# Exploring a minibinder's interface with a DUF2383 protein

The starting design is a 69-residue helical minibinder that lays its second and third helices against the helices of its target, a DUF2383 domain-containing protein from Pseudomonadota. All structures and binding outcomes here are computed, not measured.

Target: MSETPASDLKERIDTIEEAYELFLAYAAQGRERDDESEAGGVRAFLGKAIGALDGLHGAAIEAAGNASQGAREWASYLEIVKDDAARAKTLLEFAAAQPFLSSELIDNLNATNHVRTLLTDVFLLDSALDANAGA

Starting design: SMSKAERIAEYAEKLEEVAEEKGLSPEEAERLARAVINYFELRGIGDLSDEEIIERYVSLLERLIKYIQ

The two are predicted to dock like this:
């Protein structure tokens, strides 16, 4: 657990981005199924991403609470993030529930609008945090 | 002047060369190069030069290769 709201949010963002990178690599491998004996494999990262999404809105609210400007715009934007995170989490949970994770299934997961939309939210959020830190 | 499609094709060719140098099959190299390009279509690149862009592409490619190997 992170010690500050900003560090907790950044840790969640980093986890989501790292998981996506692993999903991209997995999708490129042409596998018919995952192997449960693989430590740190695709299922482990599905779980990490789901966990990071599960508290993303709350962490973002706490991190943004110190913003001196744009409080209304932050609040409206974070409602968008909340909805998008819930939709992406649903798709990740669906994938994690499947008995076998082929590279094709993960490629299709990566291609969904909900996952891509959540990633663009994360990229914008990360950039907004950097802009506030540099102010 | 180069079109966007020509620029993307040059990026893909470079990424495939790097991936094959790292020991990946041509098929894996092609799939990874496409994945990297699609990632950065999603993520904004801003005012970067072509050289700065390819550096970011190669950096991500190397991370993806590490996950495979």
């Amino acid at each position: 657990m992170s010690e500050t709201p900003a560090s907790d949010l950044k840790e969640r963002i980093d986890t989501i981005e790292e998981a996506y990178e692993l999903f991209l690599a997995y999708a490129a491998q042409g596998r018919e199924r995952d192997d449960e004996s693989e430590a740190g494999g695709v299922r482990a990262f599905l779980g990490k991403a789901i966990g990071a999404l599960d508290g993303l809105h709350g962490a973002a609210i706490e991190a943004a609470g110190n913003a001196s400007q744009g409080a209304r715009e932050w609040a409206s934007y974070l409602e968008i993030v909340k909805d998008d995170a819930a939709r992406a989490k649903t798709l990740l949970e669906f994938a994690a529930a499947q008995p076998f994770l082929s590279s094709e299934l993960i490629d299709n997961l990566n291609a969904t609008n909900h996952v891509r939309t959540l990633l663009t939210d994360v990229f914008l959020l990360d950039s907004a945090l950097d802009a506030n830190a540099g102010a | 002047s180069m079109s966007k499609a020509e620029r993307i094709a040059e990026y893909a060719e470079k990424l495939e060369e790097v991936a094959e140098e790292k020991g990946l099959s041509p098929e894996e190299a092609e799939r990874l190069a496409r994945a990297v390009i699609n990632y950065f279509e999603l993520r904004g690149i801003g005012d970067l030069s072509d050289e700065e862009i390819i550096e970011r592409y190669v950096s991500l490619l190397e991370r993806l290769i590490k996950y495979i190997q």

Binder helix 2 runs from target A28 past L24 to a patch formed by Y20, R116, L119, T120 and F123. Helix 3 covers target E21, L22, A25 and Q29. Mutations are always in the binder, and each mutant is compared with the template, the best design so far.

## Contacts across helices 2 and 3

Binder R31 hydrogen-bonds to target A28's backbone, R43 pairs with target E17, and Y67 rests on target E21, L22 and A25. Is R31K+R43K+Y67F predicted to bind more strongly?

Result: Yes, and it becomes the template. The hydrogen bond and salt bridge disappear, suggesting neither is essential, while F67 keeps the tyrosine's contacts. The contacts don't explain the gain.

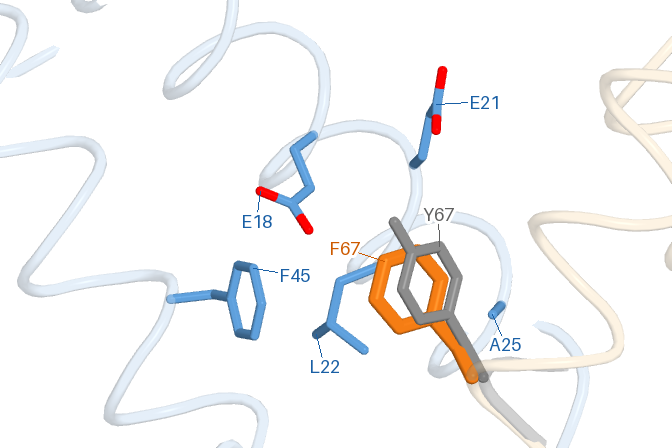
Y67F beside target E21, L22 and A25, with the old side chain gray, the new one orange and target residues blue. These views use one predicted model apiece and draw its polar contacts as dashes; the text goes by what most predictions agree on, which may be fewer bonds.

Binder L42 touches target R116 and T120, K43 meets target F123, and F67 covers target E21, L22 and A25. Does L42Q+K43Y+F67T improve, impair or maintain predicted binding?

Result: It greatly impairs it. No reliable pose emerges, perhaps because two hydrophobic contacts turn polar together.

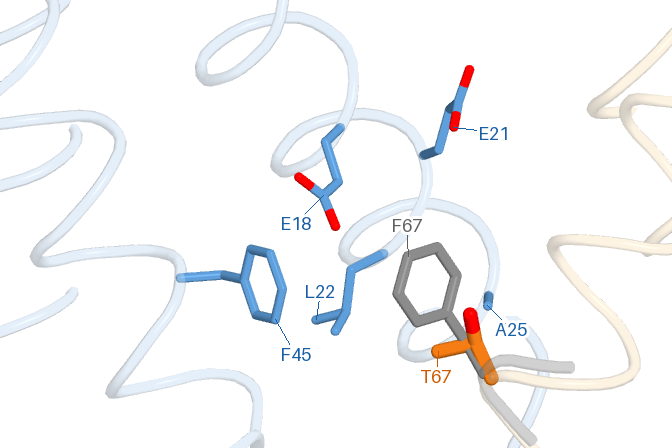
F67T near target E21, L22 and A25.

Binder E28 grazes target A28, and A35 lies against target L24. Is E28V+A35G expected to be less sticky?

Result: No, stickier, and it becomes the template. Both new residues only brush the target, but binder L42 gains target Y20 and L119. Removing a methyl group may let helix 2 settle closer, though neither mutation is tested alone.

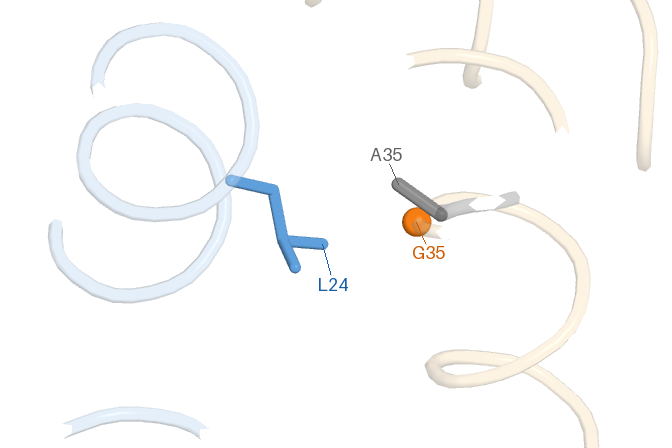
A35G beside target L24.

Binder L32 touches target A28, N38 skims target Y20, and L60 meets target E21. Is L32I+N38A+L60V a stronger binder in the model?

Result: No, weaker. I32 adds target A25 and A38 still skims, but V60 loses steady contact, possibly because valine is too short.

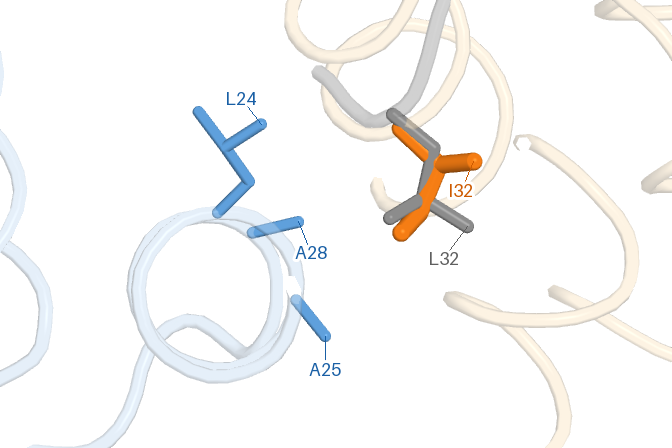
L32I near target L24, A25 and A28.

## The F123 patch and the E21 surface

Binder L42 now spans target Y20, R116, L119, T120 and F123, while F67 covers target E21, L22 and A25. Estimate the effect of L42D+F67L.

Result: Predicted binding falls sharply. L67 keeps the ring's partners. D42 forms a salt bridge with target R116 but otherwise retains only T120, so charge pairing seems a poor substitute for hydrophobic coverage.

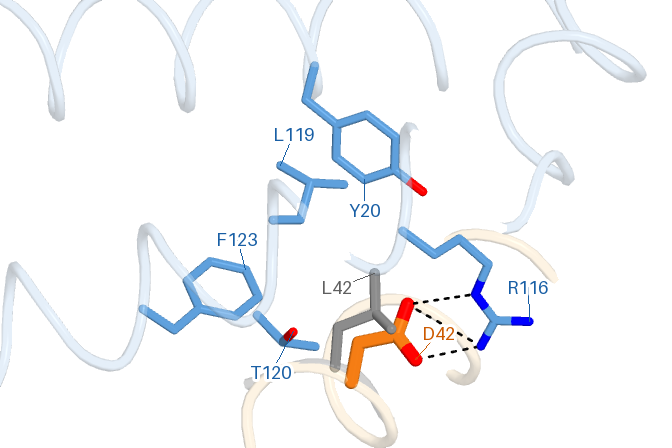
L42D among target Y20, R116, L119, T120 and F123.

Binder L42 occupies that patch, and L60 leans on target E21. Does L42S+L60H lose stickiness in the prediction?

Result: Yes, a great deal. H60 gains a hydrogen bond to target E21, but S42 reaches only target F123, probably leaving the patch underfilled.

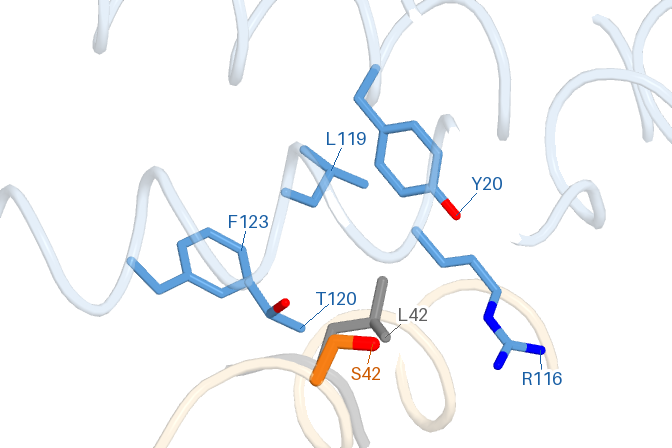
L42S facing target Y20, R116, L119, T120 and F123.

Binder L64 contacts target E21 and L24, and I68 contacts target A25 and Q29. Is L64K+I68E predicted to bind more tightly?

Result: No, far more weakly. The binder shifts: K64 moves to target L22, E68 only grazes the target, and L42 loses target L119 and T120. New salt bridges to target E17 and E21 apparently cannot repay the disrupted packing.

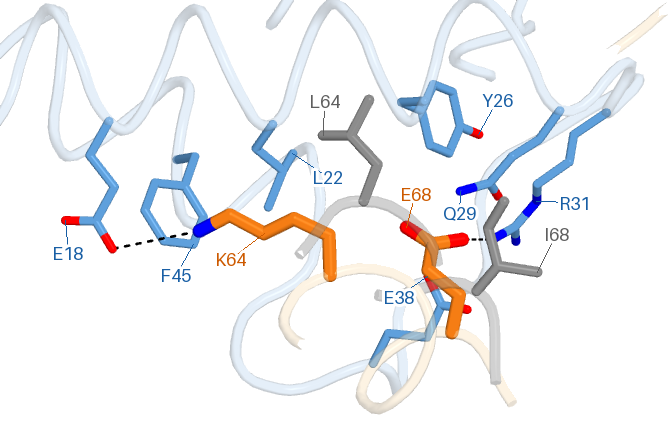
L64K+I68E near target L22, Q29 and E38, with the old binder superposed on the mutant's pose.

Binder E41 brushes target R116, L42 fills the patch, and F67 sits on target E21, L22 and A25. How does E41L+L42V+F67Y affect modelled binding?

Result: It impairs it. L41 makes no lasting contact, and Y67 keeps the same partners. V42 holds only target L119 and F123, suggesting that hydrophobicity needs enough reach.

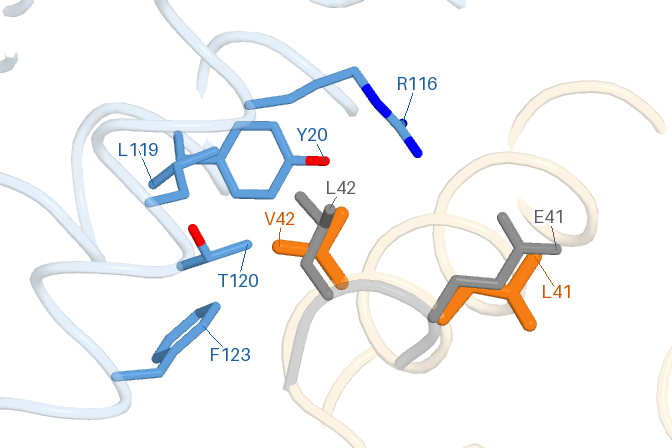
L42V and E41L near target R116, L119 and F123.

Binder L32 meets target A28, L42 the patch, and L60 target E21. Is L32E+L42F+L60M computed to be less sticky?

Result: Yes, much less. The model cannot place it with confidence, so no contacts tell us whether the added charge, the bulky ring or the methionine is responsible.

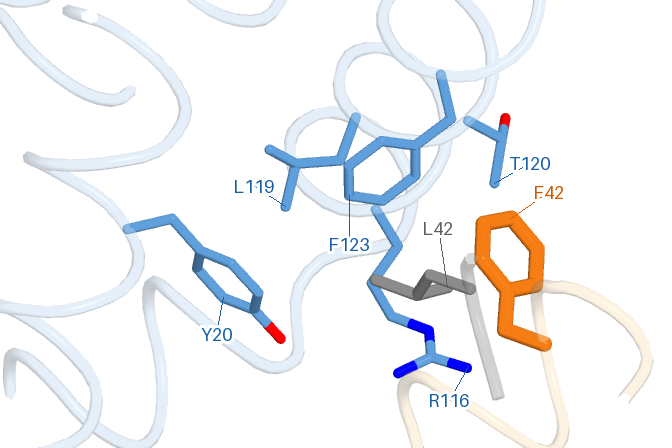
L42F near target Y20, L119 and F123, with the mutant superposed on the template's pose.

## Around target L24 and A28

Binder V28 grazes target A28, K31 lies against it, and G35 skims target L24. Is V28T+K31N+G35E expected to bind more strongly?

Result: No, more weakly. T28 still grazes, and N31 hydrogen-bonds to target A28's backbone. E35 presses on target L24 and brings its negative charge near target D107, while binder L42 loses target Y20. Crowding and repulsion are plausible causes.

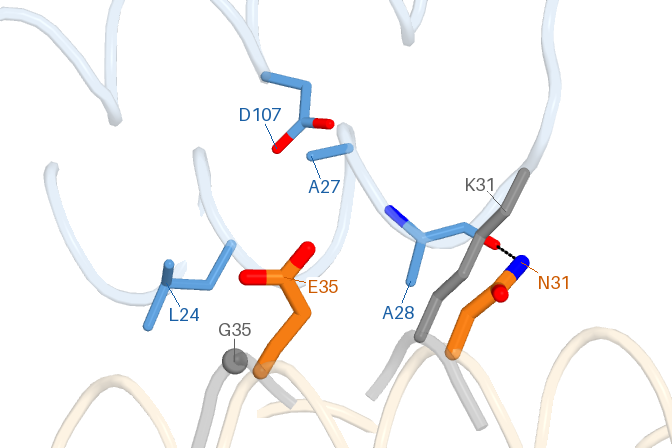
G35E and K31N near target L24, A28 and D107.

## The patch and its neighbors

Binder L42 covers the patch, and L64 touches target E21 and L24. Does L42I+L64F improve, impair or maintain predicted binding?

Result: It impairs it. I42 keeps all of leucine's partners and F64 adds target A25, but binder I68 loses that alanine. The larger ring may displace its neighbor, though the contacts leave the cause unsettled.

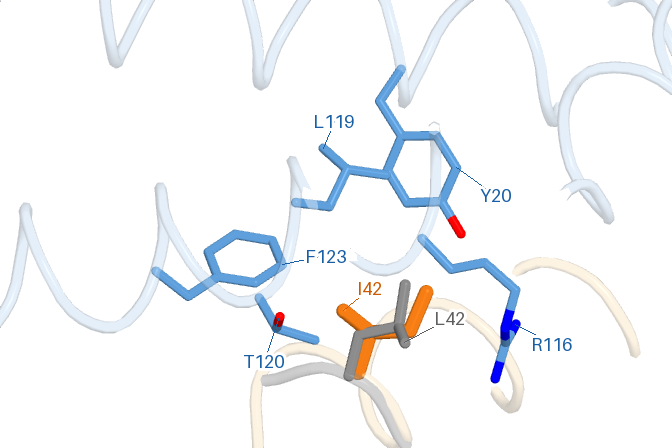
L42I among target Y20, R116, L119, T120 and F123.

Binder E10 has no regular target partner, L42 sits in the patch, and L64 meets target E21 and L24. Does E10R+L42R+L64V become less sticky in the model?

Result: Yes, far less. R10 stays uninvolved and V64 adds target A25. R42 retains only target R116, a like charge that probably repels it, and binder Y39 loses target L24.

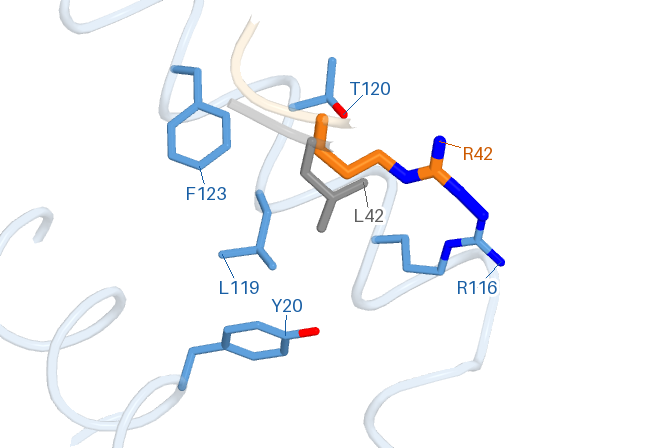
L42R near target R116, L119 and F123.

Binder L42 spans the patch, L60 touches target E21, and R63 forms a salt bridge with that glutamate. Is L42W+L60Y+R63S predicted to be stronger?

Result: No, weaker. Y60 adds target L24, but S63 gives up the salt bridge and W42 misses target Y20 and T120. Binder Y39 also loses target L24, suggesting that the bigger rings disturb the fit.

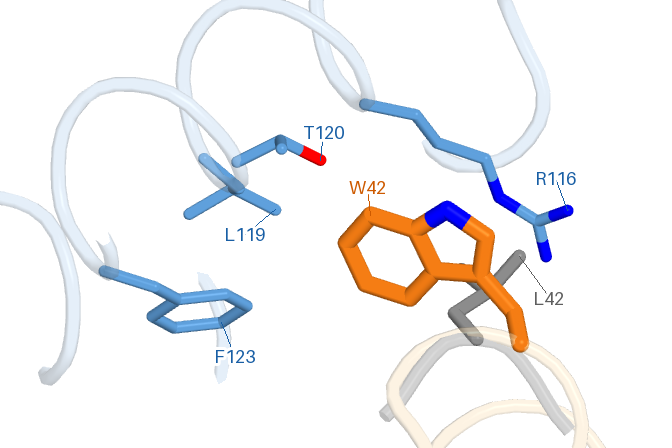
L42W near target R116, L119 and F123, with the old binder superposed on the mutant's pose.

Binder K31 rests on target A28, L42 on the patch, and F67 on target E21, L22 and A25. Estimate the effect of K31Y+L42K+F67D.

Result: Predicted binding is badly impaired, with no dependable pose. In the template's arrangement, K42 would face target R116 and D67 target E21, so repulsion could act at both sites.

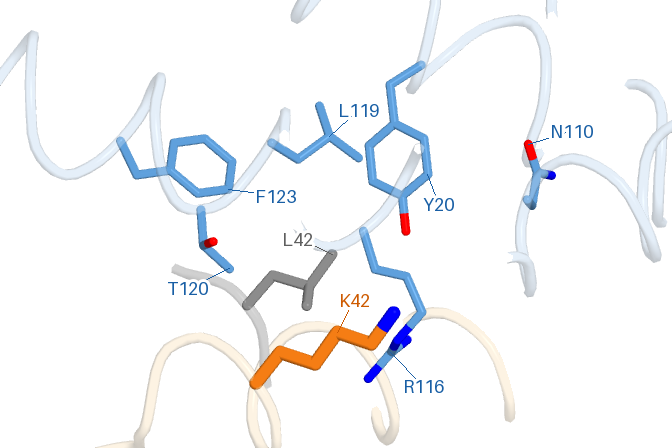
L42K near target R116, L119 and F123, with the mutant superposed on the template's pose.

Binder Y39 contacts target Y20, L24 and F123, beside L42 in the patch. Is Y39L+L42I expected to be less sticky?

Result: Yes. L39 keeps the same partners and binder K43 gains a salt bridge to target E17, but I42 misses target Y20. The pair may cover this aromatic surface less closely.

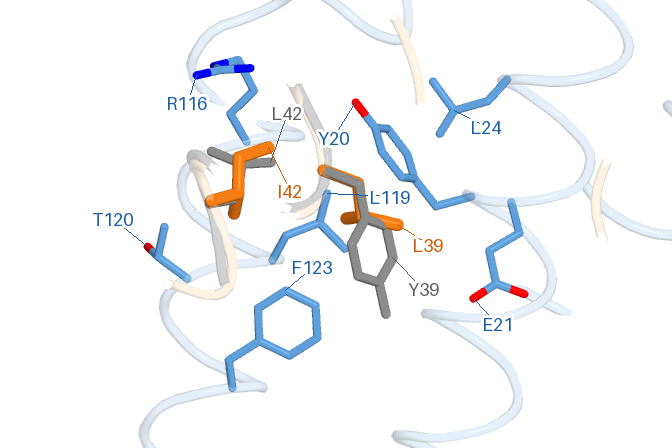
L42I and Y39L near target Y20, L24 and F123.

## Contacts along target L24 to Q29

Binder R34 has no steady partner, K43 touches target F123, and I68 lies on target A25 and Q29. Is R34K+K43T+I68Q a stronger binder in the prediction?

Result: No, much weaker. K34 remains unengaged, T43 keeps target F123, and Q68 hydrogen-bonds to target A25's backbone. Lost hydrophobic packing on that alanine may contribute, as may binder L42's separation from target Y20.

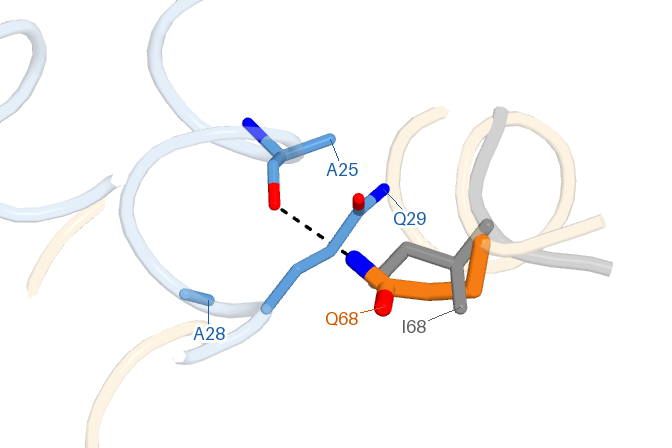
I68Q near target A25, A28 and Q29.

Binder G35 skims target L24, while L64 contacts target E21 and L24. Does G35V+L64I improve, impair or maintain modelled binding?

Result: It strongly impairs it. I64 trades target E21 for A25. V35 sits against target L24, while binder Y39 loses that leucine and L42 loses target Y20 and L119. Valine may prop helix 2 away from the surface.

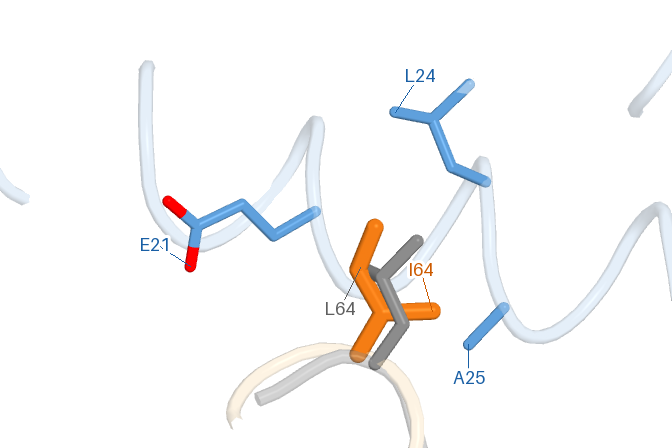
L64I beside target E21, L24 and A25.

## What this target wants

The best design carries E28V+R31K+A35G+R43K+Y67F and is predicted to bind far better than the start, with a confidently modelled interface.

Final design: SMSKAERIAEYAEKLEEVAEEKGLSPEVAEKLARGVINYFELKGIGDLSDEEIIERYVSLLERLIKFIQ

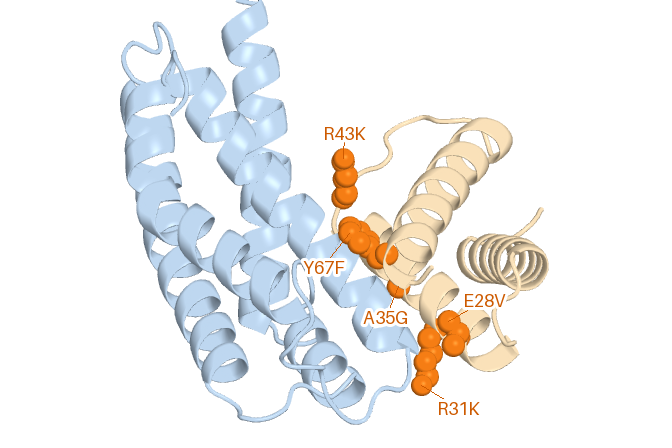
The final complex, with the target pale blue, the binder pale orange and side chains that differ from the start as orange spheres.

Every mutant combines mutations, so preferences at single positions are inferences. On binder helix 2, the predictions favor leucine at 42 for the patch around target F123; mutants with smaller, larger, polar or isomeric replacements all fare worse. They also favor aromatic Y39 over target Y20 and L24, glycine at 35 to leave room for that leucine, and K31 and L32 against target A28.

On binder helix 3, they favor hydrophobic L60, L64, F67 and I68 along target E21 to Q29, with R63 pairing with target E21. They disfavor bulk at binder position 35, charge at 42, and trading hydrophobic packing for an extra hydrogen bond or salt bridge.